User: The target is a MaoC-like domain-containing protein from Blastochloris.

Target sequence: MTSTADSLQPSWPEAASPKPLWPHPGDRFEKTFTFSAAEISDFATRCGDTNPLHHDADYAANSRFRGLIACGPHTSAVFIALIANWFARDWEIIGQEFQVRFDQAVRVDTPVRMAWTVAEIDTNSAGTRAKLVVTGAAVDPAGRPVLTGRASVVLWAKAG

Starting nanobody, numbered sequentially along the chain: QVKLEESGGGSVQTGGSLRLTCAASGRIHSIFIVGWFRQAPGKEREFVSGIIMVVGAPGYADSVKGRFTISRDNAKNTVDLQMNSLKPEDTAIYYCAATTLPALLDEIEKYQYWGQGTQVTVSS

Co-folded model of the target and the binder:
């Protein structure tokens, strides 16, 4: 029926592809976040930020923002953490440098779409680590930027 | 690093349309913003439109809002400016520009790379 050669040596599969390779320029990831009043106040409190725009709904409602806004350290921390969370699934990661611009206030209960793309990658000659530069932006529902940023990170293969 | 080439300029009558294309080459994934600027005779170079590449977020100068549309084509590595309802005051040299740095769309001083320009002429 089947030849002995076929039985003893199965159809040769394509070569094993063990190389989960480094990220590539152009790789992109995104996630949408919403900041609740409780989260905004809790984070600002941890930062020692007492600005009533982050804590006092009545005060904030009568401000030019017409409601609570998240503090900059909060929104930037979430924006930066998206990088770490994305790459840590497959690599060990350490951040090196982050630059974030605060282009507009982030309003309470307003979805913010945050995205990053890999701009550059530089691997060492041994292939054991990669340095990445990523650039990103966060936009409100109207598509207007609220954050823009650039970061560098270093990746290693996971132990084990 | 990044090179930019514009195409699609030309002459049209008032009310006509043109589509400009900016083709990028080199380190294209490093581009943060692509913008279009224009310079009419005797005037300073001014912002027309731009797009934040990672999110596809467009922006427009007030003078072109509703008439011009910027879009990107990631497969071709191009950014297009569709110009409709053209007016004589749209006559200018149009420049494609790009930066790898986070910036606002209209911050002309942040743009690092510039194309050669393409002439758009709108006759009465």
């Amino acid at each position: 029926m089947t030849s002995t050669a076929d039985s003893l040596q199965p159809s040769w599969p394509e070569a094993a592809s063990p190389k989960p390779l480094w990220p590539h320029p152009g790789d992109r990831f995104e996630k949408t976040f919403t900041f609740s009043a409780a989260e905004i106040s809790d984070f600002a409190t941890r930062c020692g930020d007492t600005n009533p725009l982050h804590h006092d709904a009545d005060y904030a409602a009568n401000s030019r923002f017409r409601g609570l806004i998240a503090c900059g350290p909060h929104t930037s921390a979430v924006f930066i953490a998206l990088i770490a969370n994305w790459f840590a699934r497959d690599w060990e990661i350490i951040g090196q440098e982050f630059q974030v611009r605060f282009d507009q206030a982030v309003r309470v209960d307003t979805p913010v779409r945050m995205a990053w793309t890999v701009a550059e990658i530089d691997t060492n000659s041994a292939g054991t680590r990669a340095k990445l530069v990523v650039t990103g932006a966060a936009v409100d529902p109207a598509g207007r930027p609220v954050l823009t940023g650039r970061a560098s990170v270093v990746l290693w293969a996971k132990a084990g | 690093q990044v090179k930019l080439e514009e195409s699609g300029g030309g002459s049209v009558q008032t009310g006509g349309s043109l589509r400009l294309t900016c083709a990028a080459s080199g380190r294209i994934h490093s581009i943060f913003i692509v913008g279009w600027f224009r310079q009419a005779p005797g005037k300073e170079r001014e912002f027309v439109s731009g797009i934040i590449m990672v999110v596809g977020a467009p922006g427009y100068a007030d003078s072109v809002k509703g008439r011009f549309t910027i879009s990107r084509d990631n497969a071709k590595n191009t950014v297009d400016l569709q110009m409709n309802s053209l007016k004589p005051e749209d006559t200018a040299i149009y420049y494609c520009a790009a930066t790898t740095l986070p910036a606002l769309l209209d911050e002309i001083e942040k743009y690092q790379y510039w194309g050669q320009g393409t002439q758009v002429t709108v006759s009465s």

Model: All structures and binding effects discussed here are predicted by a model, not measured in experiments.

User: What do P102T and E107S do in the binder's CDR3? Pro102 rests on target Thr148, Gly149 and Arg150, and Glu107 forms a salt bridge with target Arg101.

Model: This variant comes out ahead in the prediction and becomes the current lead. Ser107 gives up the salt bridge, but Thr102 makes a backbone hydrogen bond to target Arg101. Replacing proline frees a backbone NH and loosens the loop, which may help, though neither mutation is tested alone.

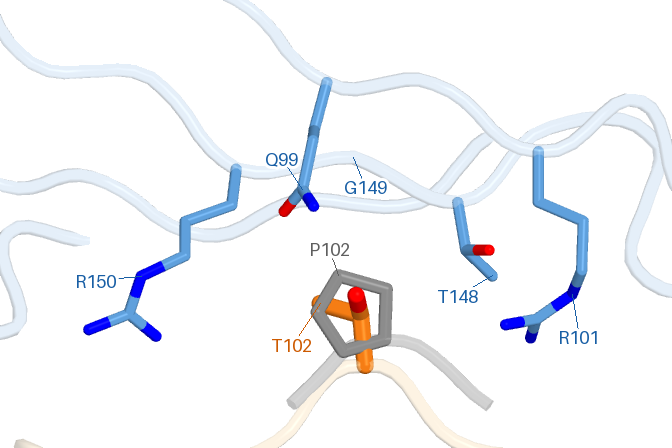
P102T near target Arg101 and Thr148 to Arg150, with the old side chain gray, the new one orange and the target blue. Dashes in these pictures mark polar contacts in a single prediction; only those that persist from model to model count as bonds in the text.

User: What about H29L, V54Y and T102Y? His29 in CDR1 touches target Pro25 and Gly26. Val54 in CDR2 lies against target Ala115 to Thr117, Gly136 and Ala137, with a backbone hydrogen bond to Arg28. Thr102 bonds to target Arg101.

Model: It comes out far behind, and the model cannot place the binder reliably. Tyrosine may be too large for valine's close fit against the target's strands, but any of the mutations could be responsible.

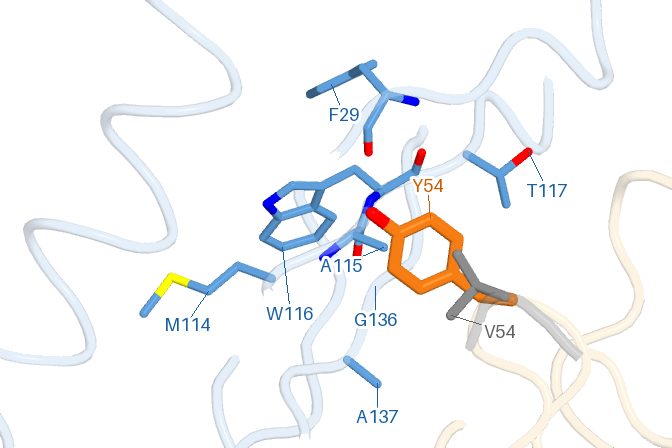
V54Y, overlaid on the earlier pose, near target Ala115 to Thr117, Gly136 and Ala137.

User: And F32T with V54M? Phe32 in CDR1 covers target Thr135, Gly136 and Thr148, and Val54 sits on the adjoining patch.

Model: The prediction puts this far behind, with no dependable binding position. Threonine probably leaves bare some of the surface the ring covers, while methionine trades a compact side chain for a flexible one.

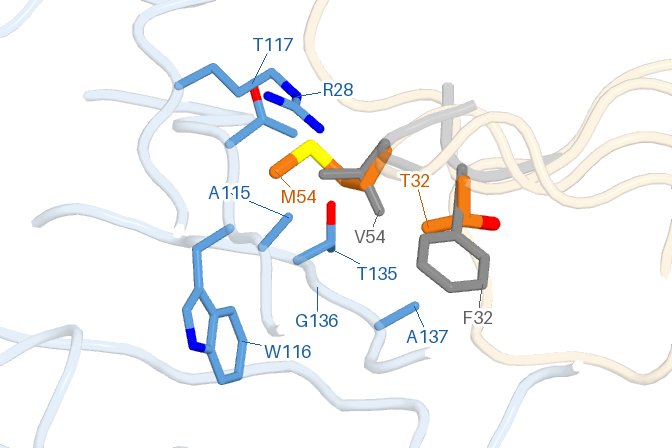
V54M and F32T, overlaid on the earlier pose, near target Thr117, Thr135 and Gly136.

User: How do T102I and L104R fare? Both CDR3 residues meet target Arg101, Thr102 through a backbone hydrogen bond and Leu104 through packing.

Model: They come out about level, so the current lead stays. Ile102 lies along target Gln99 to Arg101 and Gly149, while Arg104 only grazes Arg101. Better packing may be offset by bringing positive charges together.

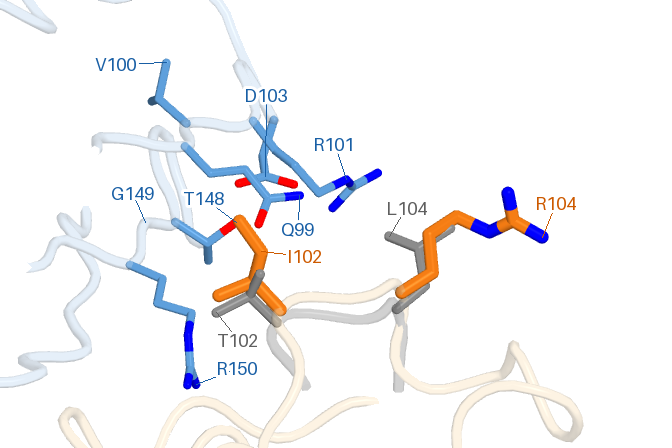
T102I and L104R near target Gln99 to Arg101 and Gly149.

User: Suppose we make V55I, A57F and L104Y. Val55 in CDR2 contacts target Ala137 and Val139, with a backbone hydrogen bond to Arg113. Ala57 touches target Pro145, and Leu104 target Arg101.

Model: That variant lands far behind in the prediction, and its placement is uncertain. Every mutation adds bulk, so crowding is plausible.

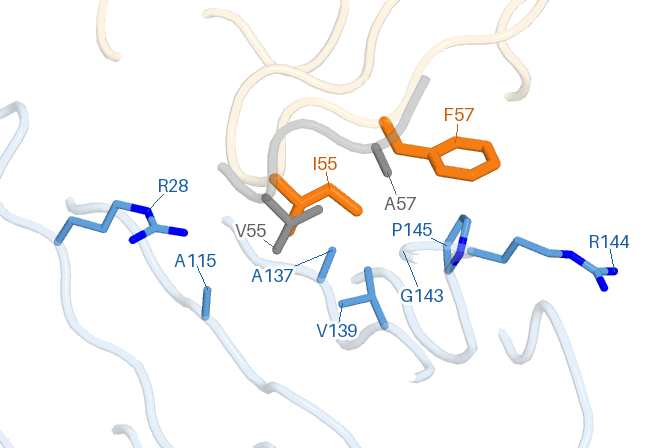
V55I and A57F near target Ala137, Val139 and Pro145.

User: What happens with V54M, V55F and T102V? The valines lie on the target's strands and make backbone bonds to its Arg28 and Arg113, while Thr102 bonds to its Arg101.

Model: The variant comes out far behind. Met54 keeps valine's contacts, and Val102 reaches target Gln99 and Thr148 to Arg150. However, the hydrogen bonds to Arg113 and Arg101 disappear, and binder Phe32 loses target Thr135 and Gly136. A larger CDR2 tip may shift the binder's seating.

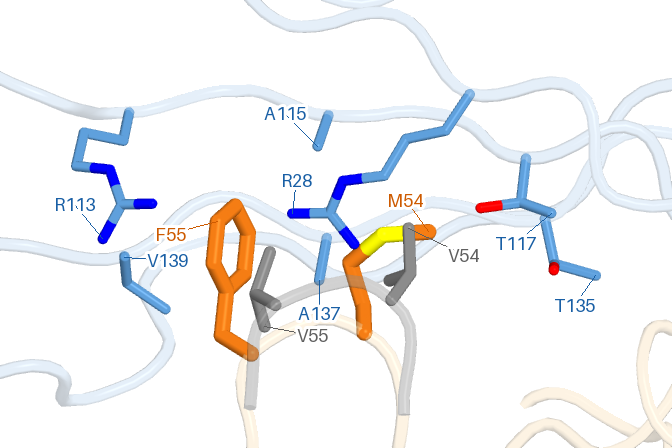
V54M and V55F near target Arg28, Arg113, Ala115 and Val139.

User: What about V55T and A57V? Val55 sits against target Ala137 and Val139, and Ala57 against Pro145.

Model: This pair also falls far behind, without a trustworthy predicted complex. Threonine matches valine's shape but puts a hydroxyl on a nonpolar patch, and Val57 may crowd the target's loop. Either could matter.

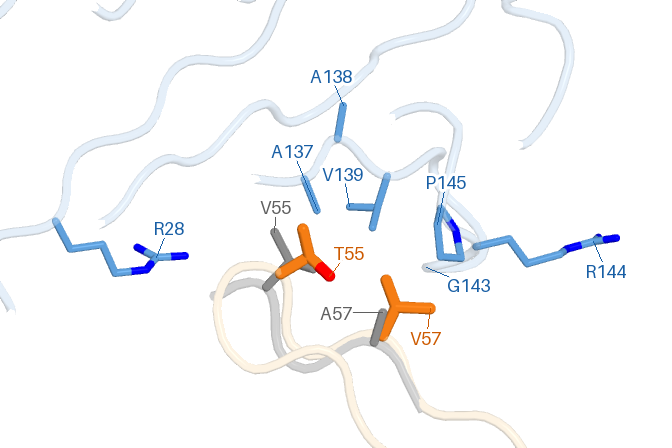
V55T and A57V, overlaid on the earlier pose, near target Ala137, Val139 and Pro145.

User: Take F32W and L104E. Phe32 covers target Thr135, Gly136 and Thr148, and Leu104 leans on target Arg101.

Model: The prediction leaves it far behind and finds no convincing arrangement. Glutamate could in principle pair with Arg101, but any benefit may be outweighed by lost leucine packing or an oversized tryptophan.

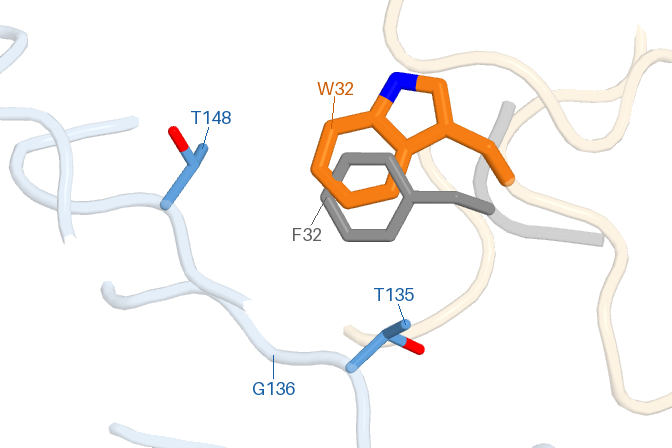
F32W near target Thr135, Gly136 and Thr148.

User: And S30D, F32Y and L104D? Ser30 in CDR1 just brushes target Ala119, while Phe32 and Leu104 make those same contacts.

Model: They come out far behind, again with the binding position unresolved. Asp30 might be repelled by target Glu120, or tyrosine's hydroxyl might not fit, but without reliable contacts these are guesses.

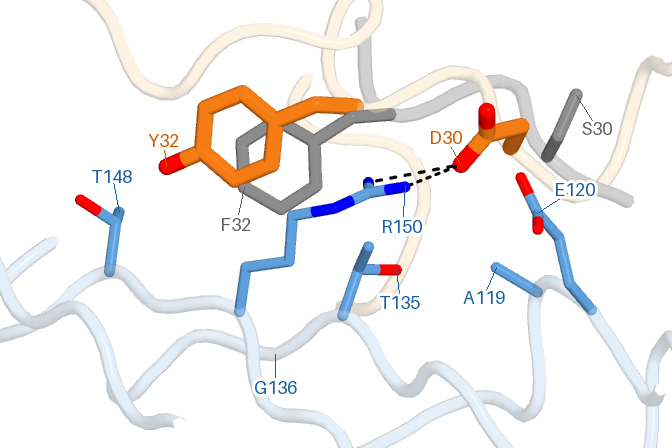
F32Y and S30D near target Ala119, Glu120, Thr135 and Thr148.

User: How about S30N with I52P? Ser30 skims target Ala119, and Ile52 in CDR2 rests against target Pro145.

Model: Far behind is where the prediction puts it, with no credible docking. Proline removes a backbone NH and could distort the approach to Val54 and Val55 in the binder, although Asn30 may contribute.

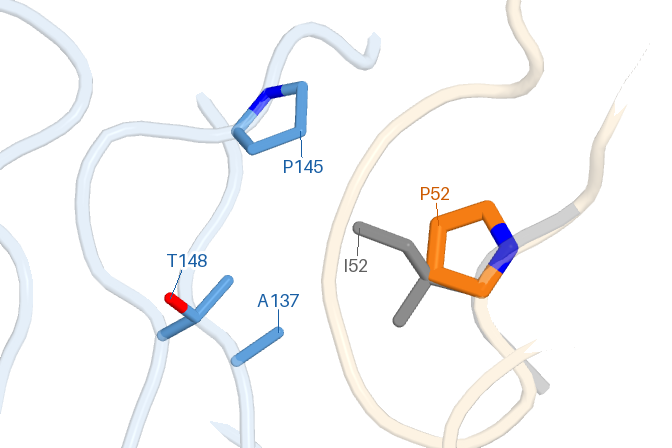
I52P, overlaid on the earlier pose, near target Ala137, Pro145 and Thr148.

User: What do S30T and L104F do? Ser30 lightly touches target Ala119, and Leu104 lies against target Arg101.

Model: This variant comes out behind. Thr30 grazes target Ala119 and Glu120, and Phe104 still meets Arg101. The contacts change too little to explain the setback.

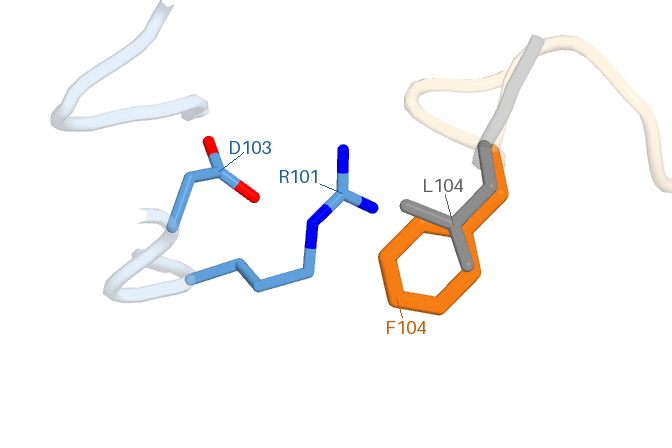
L104F near target Arg101 and Asp103.

User: Consider F32M and T100V. Phe32 spans target Thr135, Gly136 and Thr148, and Thr100 in CDR3 makes a backbone hydrogen bond to target Arg150.

Model: The pair trails the current lead in the prediction. Met32 retains only target Thr135, and the hydrogen bonds to target Arg150 and Arg101 are lost. Methionine probably covers this patch less well than a flat ring, and Val100 may alter the loop's seating.

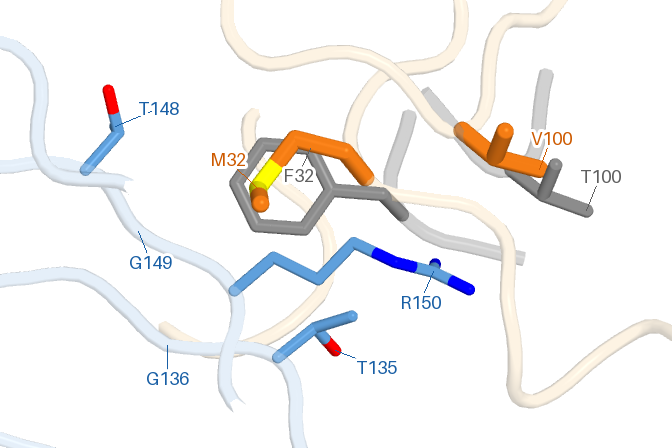
F32M and T100V near target Thr135, Thr148 and Arg150.

User: And H29L with F32D? His29 touches target Pro25 and Gly26, and Phe32 the patch around target Gly136.

Model: It comes out far behind, and the model settles on no clear complex. Burying aspartate's charge where a nonpolar ring sits is likely costly, though Leu29 cannot be cleared.

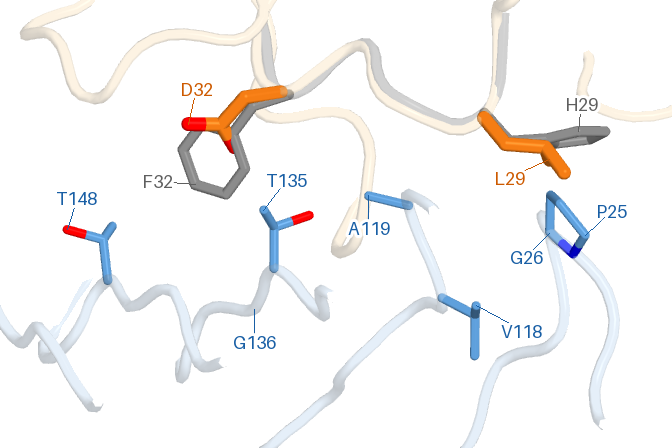
F32D and H29L, overlaid on the earlier pose, near target Pro25, Gly26, Thr135 and Gly136.

User: What about G56S, T102I and L105P? Gly56 in CDR2 and Leu105 in CDR3 have no stable target contact, and Thr102 bonds to target Arg101.

Model: This variant comes out ahead in the prediction and is now the current lead. Ile102 bridges target Gln99 to Arg101 and Thr148 to Gly149 and Arg150, where a branched nonpolar side chain plausibly fits between strands. Binder Leu104 shifts onto target Asp103 and Pro145, and Ser30 hydrogen-bonds to the backbone of target Ala119. Ser56 and Pro105 make no lasting contact but may steady their loops. T102I only tied when paired with L104R, so the credit belongs to the combination.

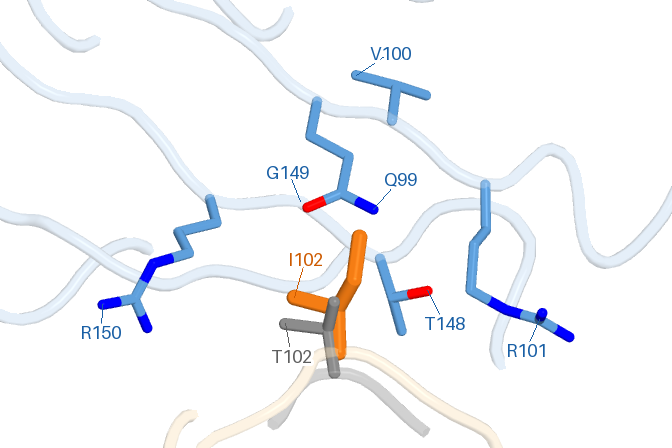
T102I near target Gln99 to Arg101 and Thr148 to Arg150.

User: How do I102Q and A103H compare? Ile102 spans that stretch, and binder Ala103 just brushes target Arg101 and Thr148.

Model: The prediction has them about even with the current lead, which stays. Gln102 keeps target Thr148 to Arg150 and adds Thr135, while His103 takes over contact with Arg101. Together they seem to cover similar ground, so a polar residue can work at 102.

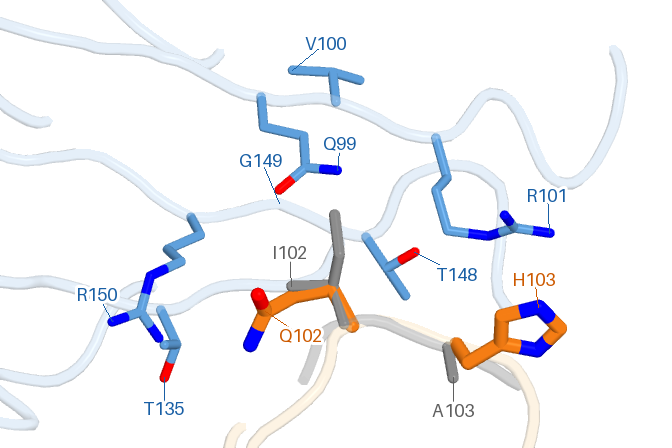
I102Q and A103H near target Arg101, Thr135 and Thr148 to Arg150.

User: What about S30T and S107E? Ser30 bonds to the backbone of target Ala119, and Ser107 has no persistent contact.

Model: The pair comes out ahead and becomes the current lead. Thr30 exchanges the hydrogen bond for packing against target Glu120. Glu107 restores the salt bridge with target Arg101, although binder Lys110 again sits near that positive charge. The bridge plausibly helps, suggesting that the first variant gained despite losing it, but neither mutation is isolated.

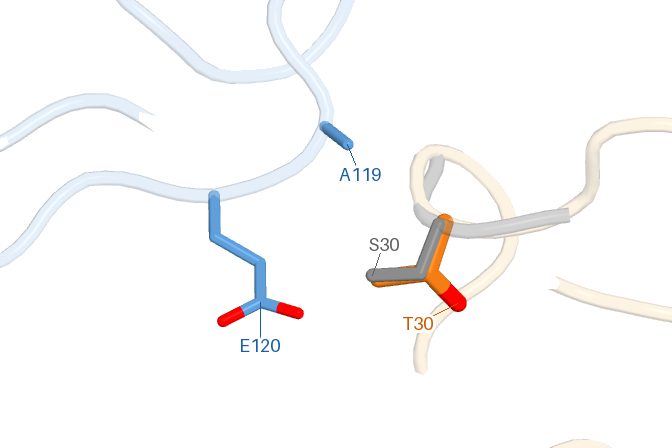
S30T near target Ala119 and Glu120.

User: And R27F, A57G and E107Y? Arg27 in CDR1 forms a salt bridge with target Glu120, Ala57 grazes target Val139 and Gly143, and Glu107 pairs with target Arg101.

Model: This variant comes out behind in the prediction. Phe27 has no steady contact, Gly57 only skims Gly143, and Tyr107 makes a hydrogen bond to Arg101. Losing the salt bridges probably costs more than that neutral bond returns.

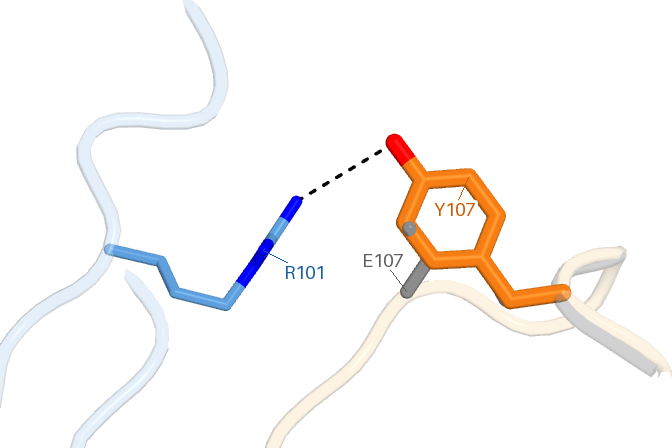
E107Y near target Arg101.

User: Which design is best overall, and what does this target want?

Model: The best carries S30T, G56S, P102I and L105P, with Glu107 restored. It comes out far ahead of the start, with a confidently predicted interface.

Final sequence: QVKLEESGGGSVQTGGSLRLTCAASGRIHTIFIVGWFRQAPGKEREFVSGIIMVVSAPGYADSVKGRFTISRDNAKNTVDLQMNSLKPEDTAIYYCAATTLIALPDEIEKYQYWGQGTQVTVSS

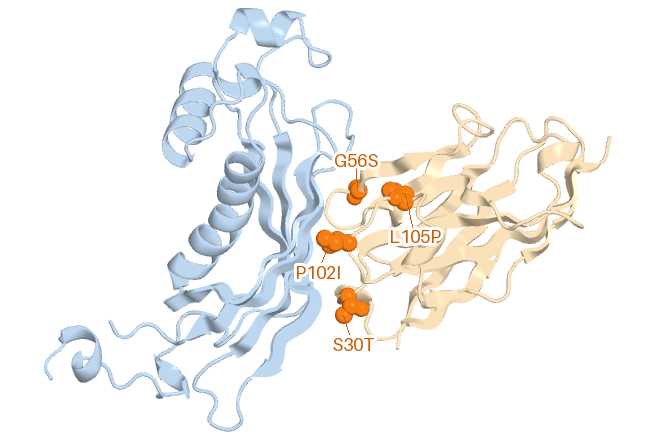
The final complex, with the target pale blue, the binder pale orange and side chains that differ from the start as orange spheres.

The predictions favor a close, largely nonpolar fit across the target's strands. Compact Val54 and Val55 cover target Ala115 to Thr117, Ala137 and Val139, while their backbones bond to Arg28 and Arg113. Phe32 supplies a flat ring over target Thr135, Gly136 and Thr148, and Ile52 meets target Pro145. Every variant changing these binder positions falls behind, though always alongside other mutations.

Binder position 102 is more tolerant, with isoleucine favored and glutamine comparable when paired with His103. Around this core, the predictions favor Leu104 against target Asp103 and Pro145, His29 against target Pro25 and Gly26, and complementary charges: Arg27 for target Glu120 and Glu107 for target Arg101. They argue against extra bulk or polarity at the CDR2 tip, proline at 52, replacing Phe32, and giving up both salt bridges.